# Antibody Fv variants against a Mytilus galloprovincialis SAM domain-containing protein

Target sequence: MADKSIQAVLFELGLGTISQRFIEHKITFDLAKKLSDEELRALGVGTIGDRIRLKEKLNSQHRTCACGAFKSSGFRFYFR

Starting Fv, with each chain numbered sequentially: VH: EVQLQESGPGLVKPSETLSLTCTVSGDSSSAILWNWIRQPPGRALEWMGYISLSGSTYYSLSLRSRITISRDTSKNQYSLRLSSVTAADTAMYYCALTIPGGPPLGYWGQGTTVTVSS VL: DIVLTQSPSSLSASVGDRVTITCRASESITDGDLSGLHWFQQKPGKAPKLLIYLASRLQSGVPSRFSGSGSGTDFTLTISSLQPEDFATYYCQQSYSRPFTFGQGTKLEIK

Computed backbone of the complex, before any changes:
């Protein structure tokens, strides 16, 4: 549930100010996956790097590292 | 309505670790950032850092080597640890929540004073 | 780090005066029509109270005599007709870039 917030993803990427535009355009997490680069630019995701990082966050399963403890997103987690 | 309350020791000895807990009550289901802010007596507010919904932490550069923010979702609590304190860490400490669709620091606790003294 | 510089650092005014406080950011904190700049009021011994967010949006419950404007690097908070309860310290705060930072404050005192 919490891992599917587009606002949380935007804040994590340092794009918190433009999260308001996503709210105003009613862009949910699932809808954000469907946006073109041109639409992302219009919402304020202006650099190629930020668009790539955003797409990676949106398309990855939210993962918790099991290296003896849970860690922040961005680590792969393997169940055995 | 969301309510926040800081708790912890009001007096900490130099070189020890300052440890505070923020208890969040009311409807906080939309919160995405759990922040700590401090204010030394007669001085400006200083954002210290936050822990995000994913568990990622971001800290101000001046505190980065000494600060840890962590969250206990089962208790609706999050905490601040600041190691190796000095008199310069004497301040009012506030917790604050970020809920989307409004101000990023929209919901504040009342604050708790921590004095660093022998 | 984005430095916010408020002007003036302190101000004396009378009830009924129009008061303007400025906040200058060391770099732009605006993306299109959105500016990550917020204004707080703080009275002694109390938590800061939000007045204005995203440069110009009035927080619910805040009197309409408070207004905010600006973009880019230059922002203002205006109190159109000062009331006795408005004597406080005012802070601008940016959330455009981490770390979030505050201005040094503007103390508004009774003349």
């Amino acid at each position: 549930m919490a891992d599917k917030s587009i606002q949380a993803v935007l804040f994590e990427l340092g794009l918190g100010t433009i999260s308001q535009r996503f709210i105003e355009h009613k862009i949910t997490f699932d809808l954000a996956k469907k946006l073109s680069d041109e639409e992302l630019r219009a919402l304020g995701v202006g650099t190629i790097g930020d668009r790539i990082r955003l797409k990676e966050k949106l398309n990855s399963q939210h993962r918790t590292c099991a290296c003896g403890a849970f860690k922040s997103s961005g680590f792969r987690f393997y169940f055995r | 309505e969301v309510q926040l309350q800081e708790s912890g020791p009001g007096l900490v000895k130099p070189s020890e670790t300052l440890s505070l807990t923020c208890t969040v009550s009311g409807d906080s289901s939309s919160a995405i950032l759990w922040n700590w802010i401090r204010q030394p007596p007669g001085r400006a507010l200083e954002w210290m850092g936050y822990i995000s919904l994913s568990g990622s932490t971001y800290y101000s550069l001046s505190l980065r080597s000494r600060i840890t923010i962590s969250r206990d979702t089962s208790k609706n609590q999050y905490s601040l640890r600041l190691s190796s304190v000095t008199a310069a860490d004497t301040a009012m400490y506030y917790c604050a929540l970020t809920i989307p669709g409004g101000p990023p620091l929209g919901y504040w606790g009342q604050g708790t004073t921590v004095t660093v003294s022998s | 780090d984005i430095v916010l510089t408020q002007s003036p650092s302190s101000l004396s005014a009378s009830v009924g005066d129009r008061v303007t406080i400025t906040c200058r950011a060391s770099e732009s904190i605006t993306d299109g029509d959105l500016s990550g700049l917020h204004w707080f009021q703080q009275k002694p011994g109390k938590a800061p109270k939000l007045l204005i967010y995203l440069a110009s949006r009035l927080q619910s419950g805040v009197p309409s005599r408070f207004s905010g404007s600006g973009s880019g690097t230059d922002f203002t908070l205006t109190i159109s007709s000062l009331q006795p309860e408005d004597f406080a310290t005012y802070y601008c705060q940016q959330s455009y870039s981490r770390p979030f930072t505050f201005g040094q404050g503007t103390k508004l005192e009774i003349k």

All structures and binding effects described here are computed predictions, not measurements.

## CDR-H1, CDR-H3 and CDR-L3

The first variant has leucine in place of heavy Ile32 and serine in place of heavy Pro100. Predicted binding is reduced, so the starting design remains the template. Leucine covers the same helical patch as isoleucine, target Gln7, Ala8 and Phe11, while serine trades proline's packing against Gln7 for a hydrogen bond. Heavy Leu53 also loses target Ala8, suggesting a poorer nonpolar fit.

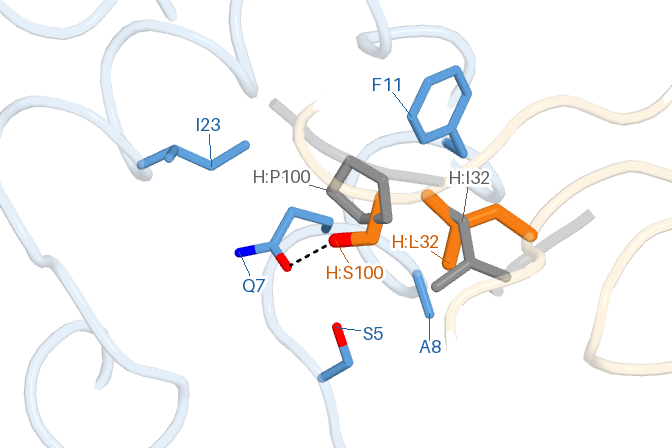
Leucine in place of heavy Ile32 and serine in place of heavy Pro100 near target Gln7, Ala8 and Phe11, with old side chains gray, new ones orange and target residues blue. Only one of the repeated predictions is pictured each time, with dashes for its possible hydrogen bonds; the text goes by what most predictions agree on, which may be fewer bonds.

Threonine in place of light Tyr96, with tyrosine in place of light Arg98, is predicted to improve binding, and both enter the template. Threonine hydrogen-bonds to target Thr17, which the old ring only rested against. Tyr98 keeps arginine's hydrogen bond to the target Phe11 backbone, gives up the one to Glu12 and lies against Gly14, where the lack of a side chain may leave room for a ring. Heavy Pro104 also gains contact with Phe11.

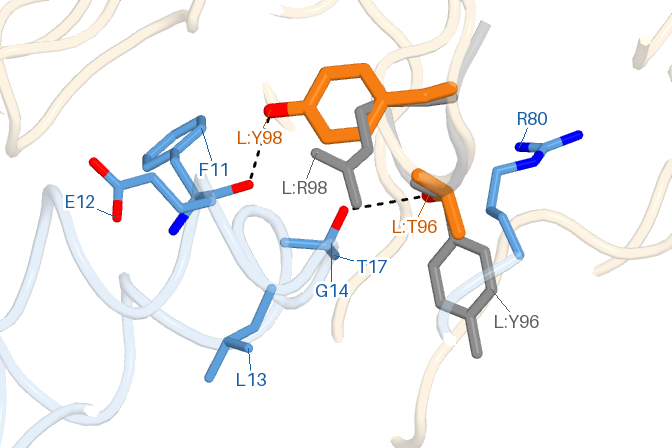
Threonine in place of light Tyr96 and tyrosine in place of light Arg98, with target Phe11, Glu12, Gly14 and Thr17.

With isoleucine in place of heavy Pro104 and glutamine in place of light Pro99, predicted binding is greatly reduced. Isoleucine still meets target Phe11, and light position 99 has no stable contact either way. However, the pose shifts, heavy Thr98 leaves Phe11, and light Tyr98 loses its hydrogen bond. One or both prolines may hold the loops in shape.

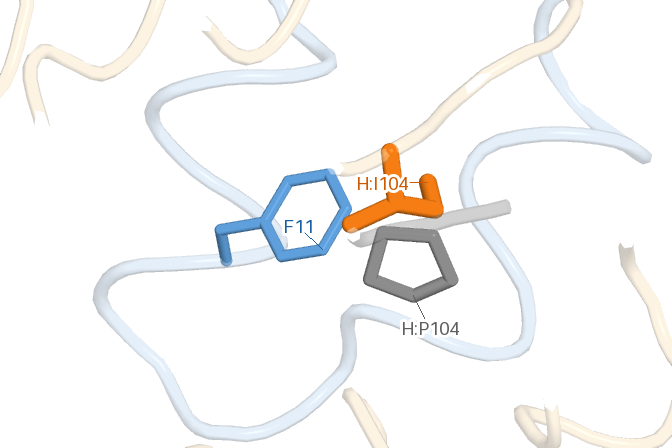
Isoleucine in place of heavy Pro104, with target Phe11.

## CDR-H2 and CDR-L3

Another variant combines arginine in place of heavy Tyr58, asparagine in place of light Thr96 and arginine in place of light Ser97. Predicted binding is improved, and all three are carried forward. Tyr58 has no stable contact in the preceding template, whereas the long arginine hydrogen-bonds to the backbone of target Glu12. Asn96 preserves the bond to target Thr17, and position 97 makes no lasting contact before or after. The new bond is a plausible cause, though no replacement is tested alone.

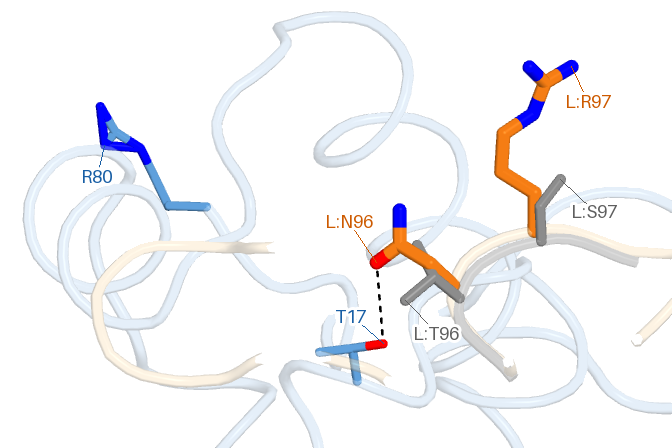
Asparagine in place of light Thr96 and arginine in place of light Ser97, with target Thr17 and Arg80.

## CDR-L1 and CDR-H2

Leucine in place of heavy Ser52 and aspartate in place of light Leu34 are together expected to hurt badly. No reliable pose emerges, so the new contacts are unknown. In the template, Ser52 hydrogen-bonds to target Glu12, which a leucine side chain cannot do. Leu34 sits against target Thr17, Gln20 and Arg21, where burying a charge may be costly.

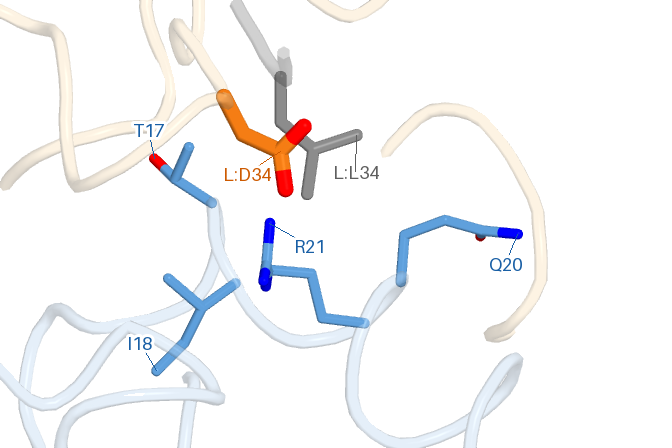
Aspartate in place of light Leu34, with target Thr17, Ile18, Gln20 and Arg21.

Lysine in place of heavy Tyr50, with tyrosines in place of light Gly32 and Leu34, is predicted to impair binding severely. Tyr32 reaches target Arg21, Arg41, Ala42 and Gly44, and Tyr34 gives up Thr17 but hydrogen-bonds to Glu24. Lys50 loses tyrosine's faint contact with target Phe11 and Glu12. Meanwhile heavy Ser52 leaves Glu12, and light Asp31 loses its backbone hydrogen bond to Arg21. The added contacts apparently fail to offset these losses.

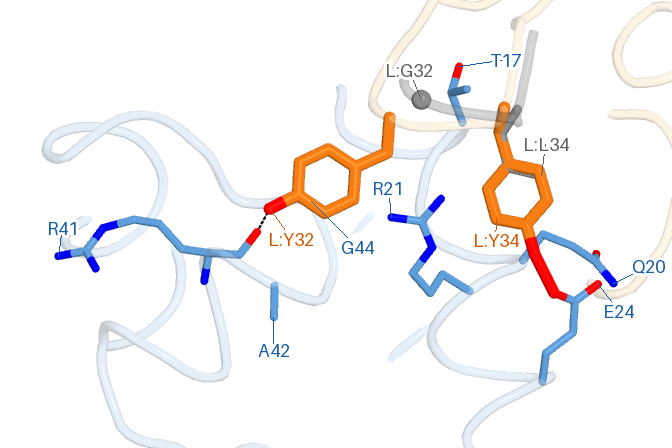
Tyrosines in place of light Gly32 and Leu34, with target Thr17, Gln20, Arg21, Glu24, Arg41, Ala42 and Gly44.

For threonine in place of light Leu34 and aspartate in place of light Ser35, predicted binding is sharply reduced. The shorter threonine retains only target Thr17, which position 35 merely grazes in either form. Light Asp31 loses both its salt bridge and its backbone hydrogen bond to target Arg21, hinting that Leu34 supports that pairing.

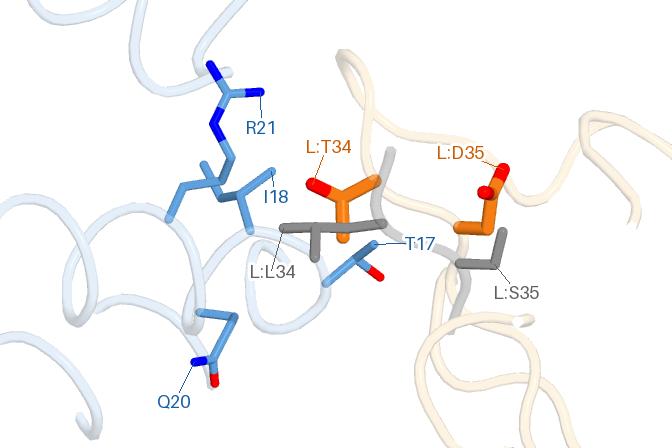
Threonine in place of light Leu34 and aspartate in place of light Ser35, with target Thr17, Ile18, Gln20 and Arg21.

A variant with serine in place of heavy Gly102 and glycine in place of light Leu34 is expected to hurt considerably. Position 102 only exchanges a faint contact with target Gln20 for one with Phe11. Glycine retains none of leucine's packing, the pose moves, and light Asp31 separates from target Ile18 and Arg21.

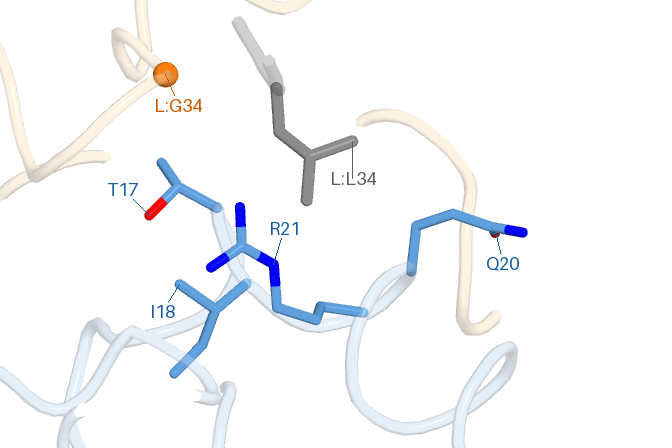
Glycine in place of light Leu34, with target Thr17, Ile18, Gln20 and Arg21.

## CDR-H1, CDR-H2 and the light-chain loops

Leucine in place of heavy Ile32, now with tyrosine in place of heavy Leu53, is predicted to impair binding. Both gain target Lys4, and tyrosine extends beyond Ala8 to Thr64, Cys65 and Ala66, adding hydrogen bonds to the target backbone. Yet heavy Pro104 leaves target Phe11, and light Asp31 loses Ile18 and its backbone bond to Arg21. Broader contact at the edge seems to come at the center's expense.

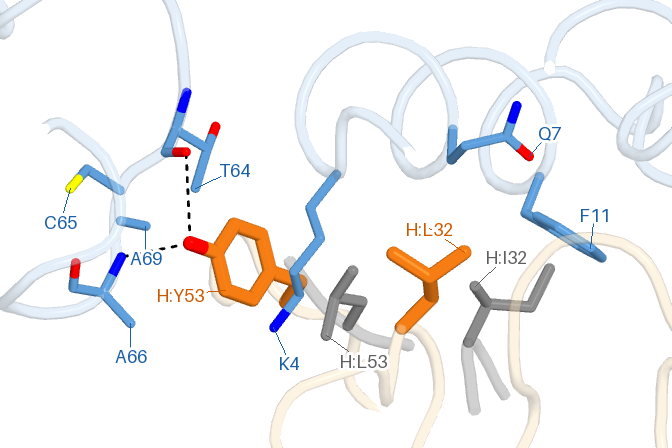
Leucine in place of heavy Ile32 and tyrosine in place of heavy Leu53, with target Lys4, Gln7, Phe11 and Thr64 to Ala66.

With serine in place of light Gly36 and histidine in place of light Leu54, predicted binding is heavily reduced, and the pose is too uncertain to interpret. In the template, Gly36 skims target Thr17 and Leu54 rests on Gln20. Crowding by serine or a poor fit of the polar ring is possible, but the contacts cannot settle the cause.

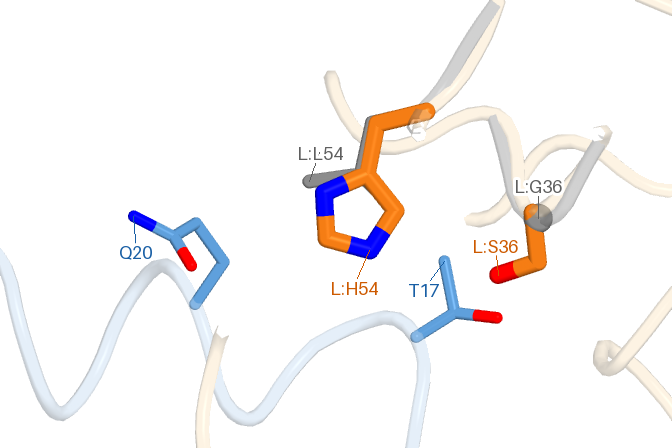
Histidine in place of light Leu54 and serine in place of light Gly36, laid onto the template's pose, with target Thr17 and Gln20.

Asparagine in place of heavy Ser56 and phenylalanine in place of light Leu34 are expected to hurt. Position 56 stays marginal beside target Glu12, and phenylalanine keeps leucine's partners, target Thr17, Gln20 and Arg21. Even so, light Asp31 loses its salt bridge and backbone bond to Arg21. Shape therefore seems to matter here as well as hydrophobicity.

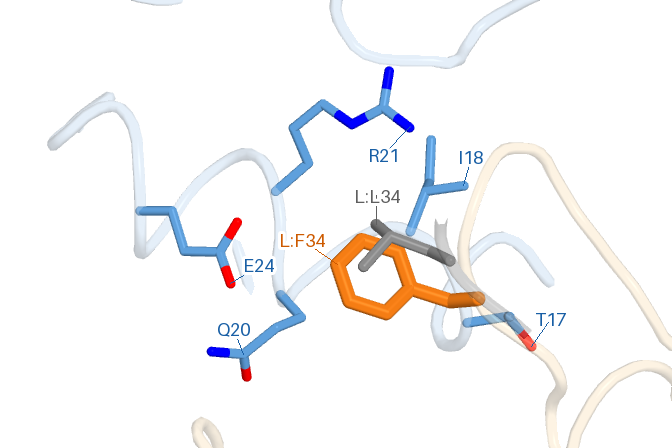
Phenylalanine in place of light Leu34, with target Thr17, Gln20, Arg21 and Glu24.

When glycine in place of light Leu34 is paired with tyrosine in place of light Asn96, predicted binding is greatly reduced. Glycine only brushes target Thr17, and tyrosine lacks asparagine's hydrogen bond to it. Light Asp31 again leaves target Ile18 and Arg21, so this helix loses several supports at once.

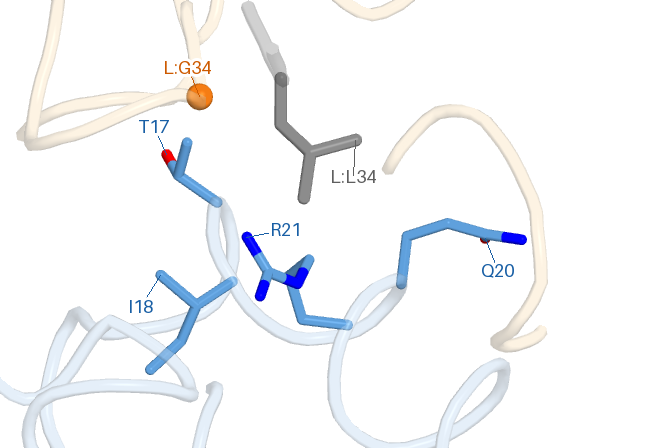
Glycine in place of light Leu34, with target Thr17, Ile18, Gln20 and Arg21.

## CDR-H2 and the loops facing target Gln20 and Arg21

Leucine in place of heavy Ser52, this time with aspartate in place of heavy Leu53, is predicted to impair binding. Aspartate trades packing on target Ala8 for a salt bridge with Lys4. Leucine touches target Glu12 without hydrogen-bonding to it, heavy Ser54 loses its own bond there, and heavy Pro104 leaves Phe11. The new ion pair appears to be poor compensation.

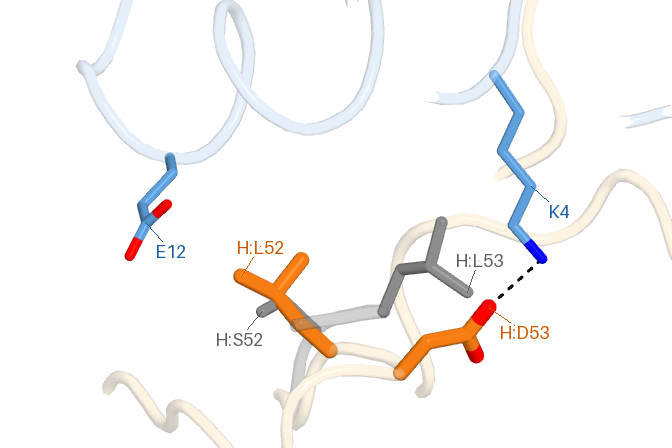
Leucine in place of heavy Ser52 and aspartate in place of heavy Leu53, with target Lys4 and Glu12 and the template laid onto the new pose.

Tyrosine in place of heavy Arg58, alongside glycine in place of light Leu34, is expected to hurt substantially. Neither new residue holds a stable contact, so arginine's bond to the target Glu12 backbone and leucine's packing both disappear. Light Asp31 also loses its backbone bond to target Arg21, as with the earlier glycine replacements.

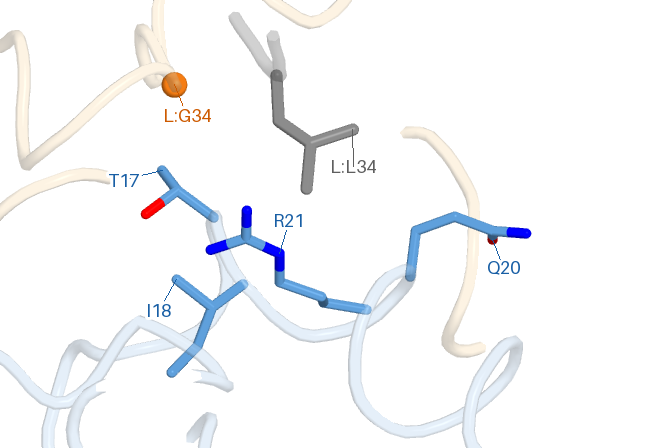
Glycine in place of light Leu34, with target Thr17, Ile18, Gln20 and Arg21.

With histidine in place of heavy Arg58, proline in place of light Gly32 and threonine in place of light Asp33, predicted binding is sharply reduced. The shorter histidine misses the target Glu12 backbone, while proline picks up Gly44. Threonine offers target Arg21 a hydrogen bond instead of a salt bridge, and light Asp31 loses its salt bridge too. Arg21 is left without its acidic partners, a likely contributor.

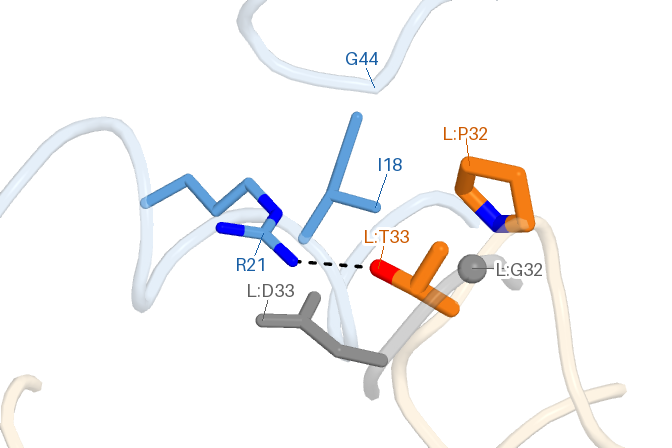
Proline in place of light Gly32 and threonine in place of light Asp33, with target Ile18, Arg21 and Gly44 and the template laid onto the new pose.

Histidine in place of heavy Tyr50, leucine in place of heavy Gly102 and glutamine in place of light Asp33 are predicted to impair binding severely. The heavy-chain positions lose only faint contacts. Neutral glutamine scarcely reaches target Arg21, light Asp31 loses its bonds there, and light Leu34 leaves Gln20. Light Gly32 gains a backbone hydrogen bond to Arg21, which probably cannot substitute for the charge pairing.

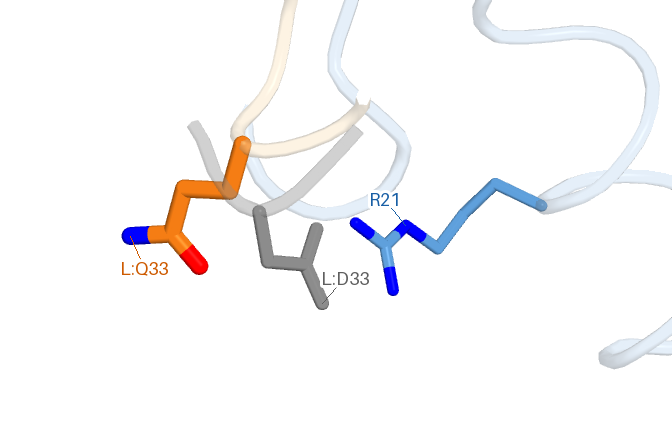
Glutamine in place of light Asp33, with target Arg21 and the template laid onto the new pose.

## The resulting interface

The best design carries heavy Arg58 and light Asn96, Arg97 and Tyr98. Its predicted binding is greatly improved over the start, and its interface is modelled with confidence.

Final Fv: VH: EVQLQESGPGLVKPSETLSLTCTVSGDSSSAILWNWIRQPPGRALEWMGYISLSGSTRYSLSLRSRITISRDTSKNQYSLRLSSVTAADTAMYYCALTIPGGPPLGYWGQGTTVTVSS VL: DIVLTQSPSSLSASVGDRVTITCRASESITDGDLSGLHWFQQKPGKAPKLLIYLASRLQSGVPSRFSGSGSGTDFTLTISSLQPEDFATYYCQQSNRYPFTFGQGTKLEIK

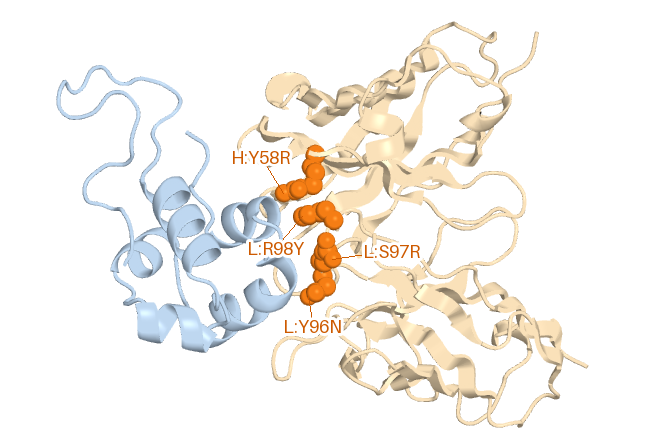
The whole final complex, with the target pale blue, the binder pale orange and side chains that differ from the start as orange spheres.

Because replacements are always combined, individual preferences remain inferences. Around target Gln7, Ala8 and Phe11, the predictions favor compact, mostly nonpolar side chains: heavy Ile32, Leu33, Leu53, Thr98, Pro100 and Pro104. At target Glu12 they favor small hydroxyl donors, heavy Ser52 and Ser54, with heavy Arg58 reaching the backbone. Light Tyr98 suits the target Phe11 backbone and Gly14, and a small polar residue at light 96 suits Thr17.

On the neighboring target helix, the predictions favor light Asp31 and Asp33 against Arg21, light Arg57 against Glu24, and light Leu34 and Leu54 for packing around Gln20. Every variant that replaces Leu34, whether with a smaller, charged or aromatic residue, has reduced predicted binding. The predictions also argue against neutralizing light Asp33, replacing the loop prolines, and gaining contacts at target Lys4 or Gly44 at the cost of those with Phe11, Glu12 and Arg21.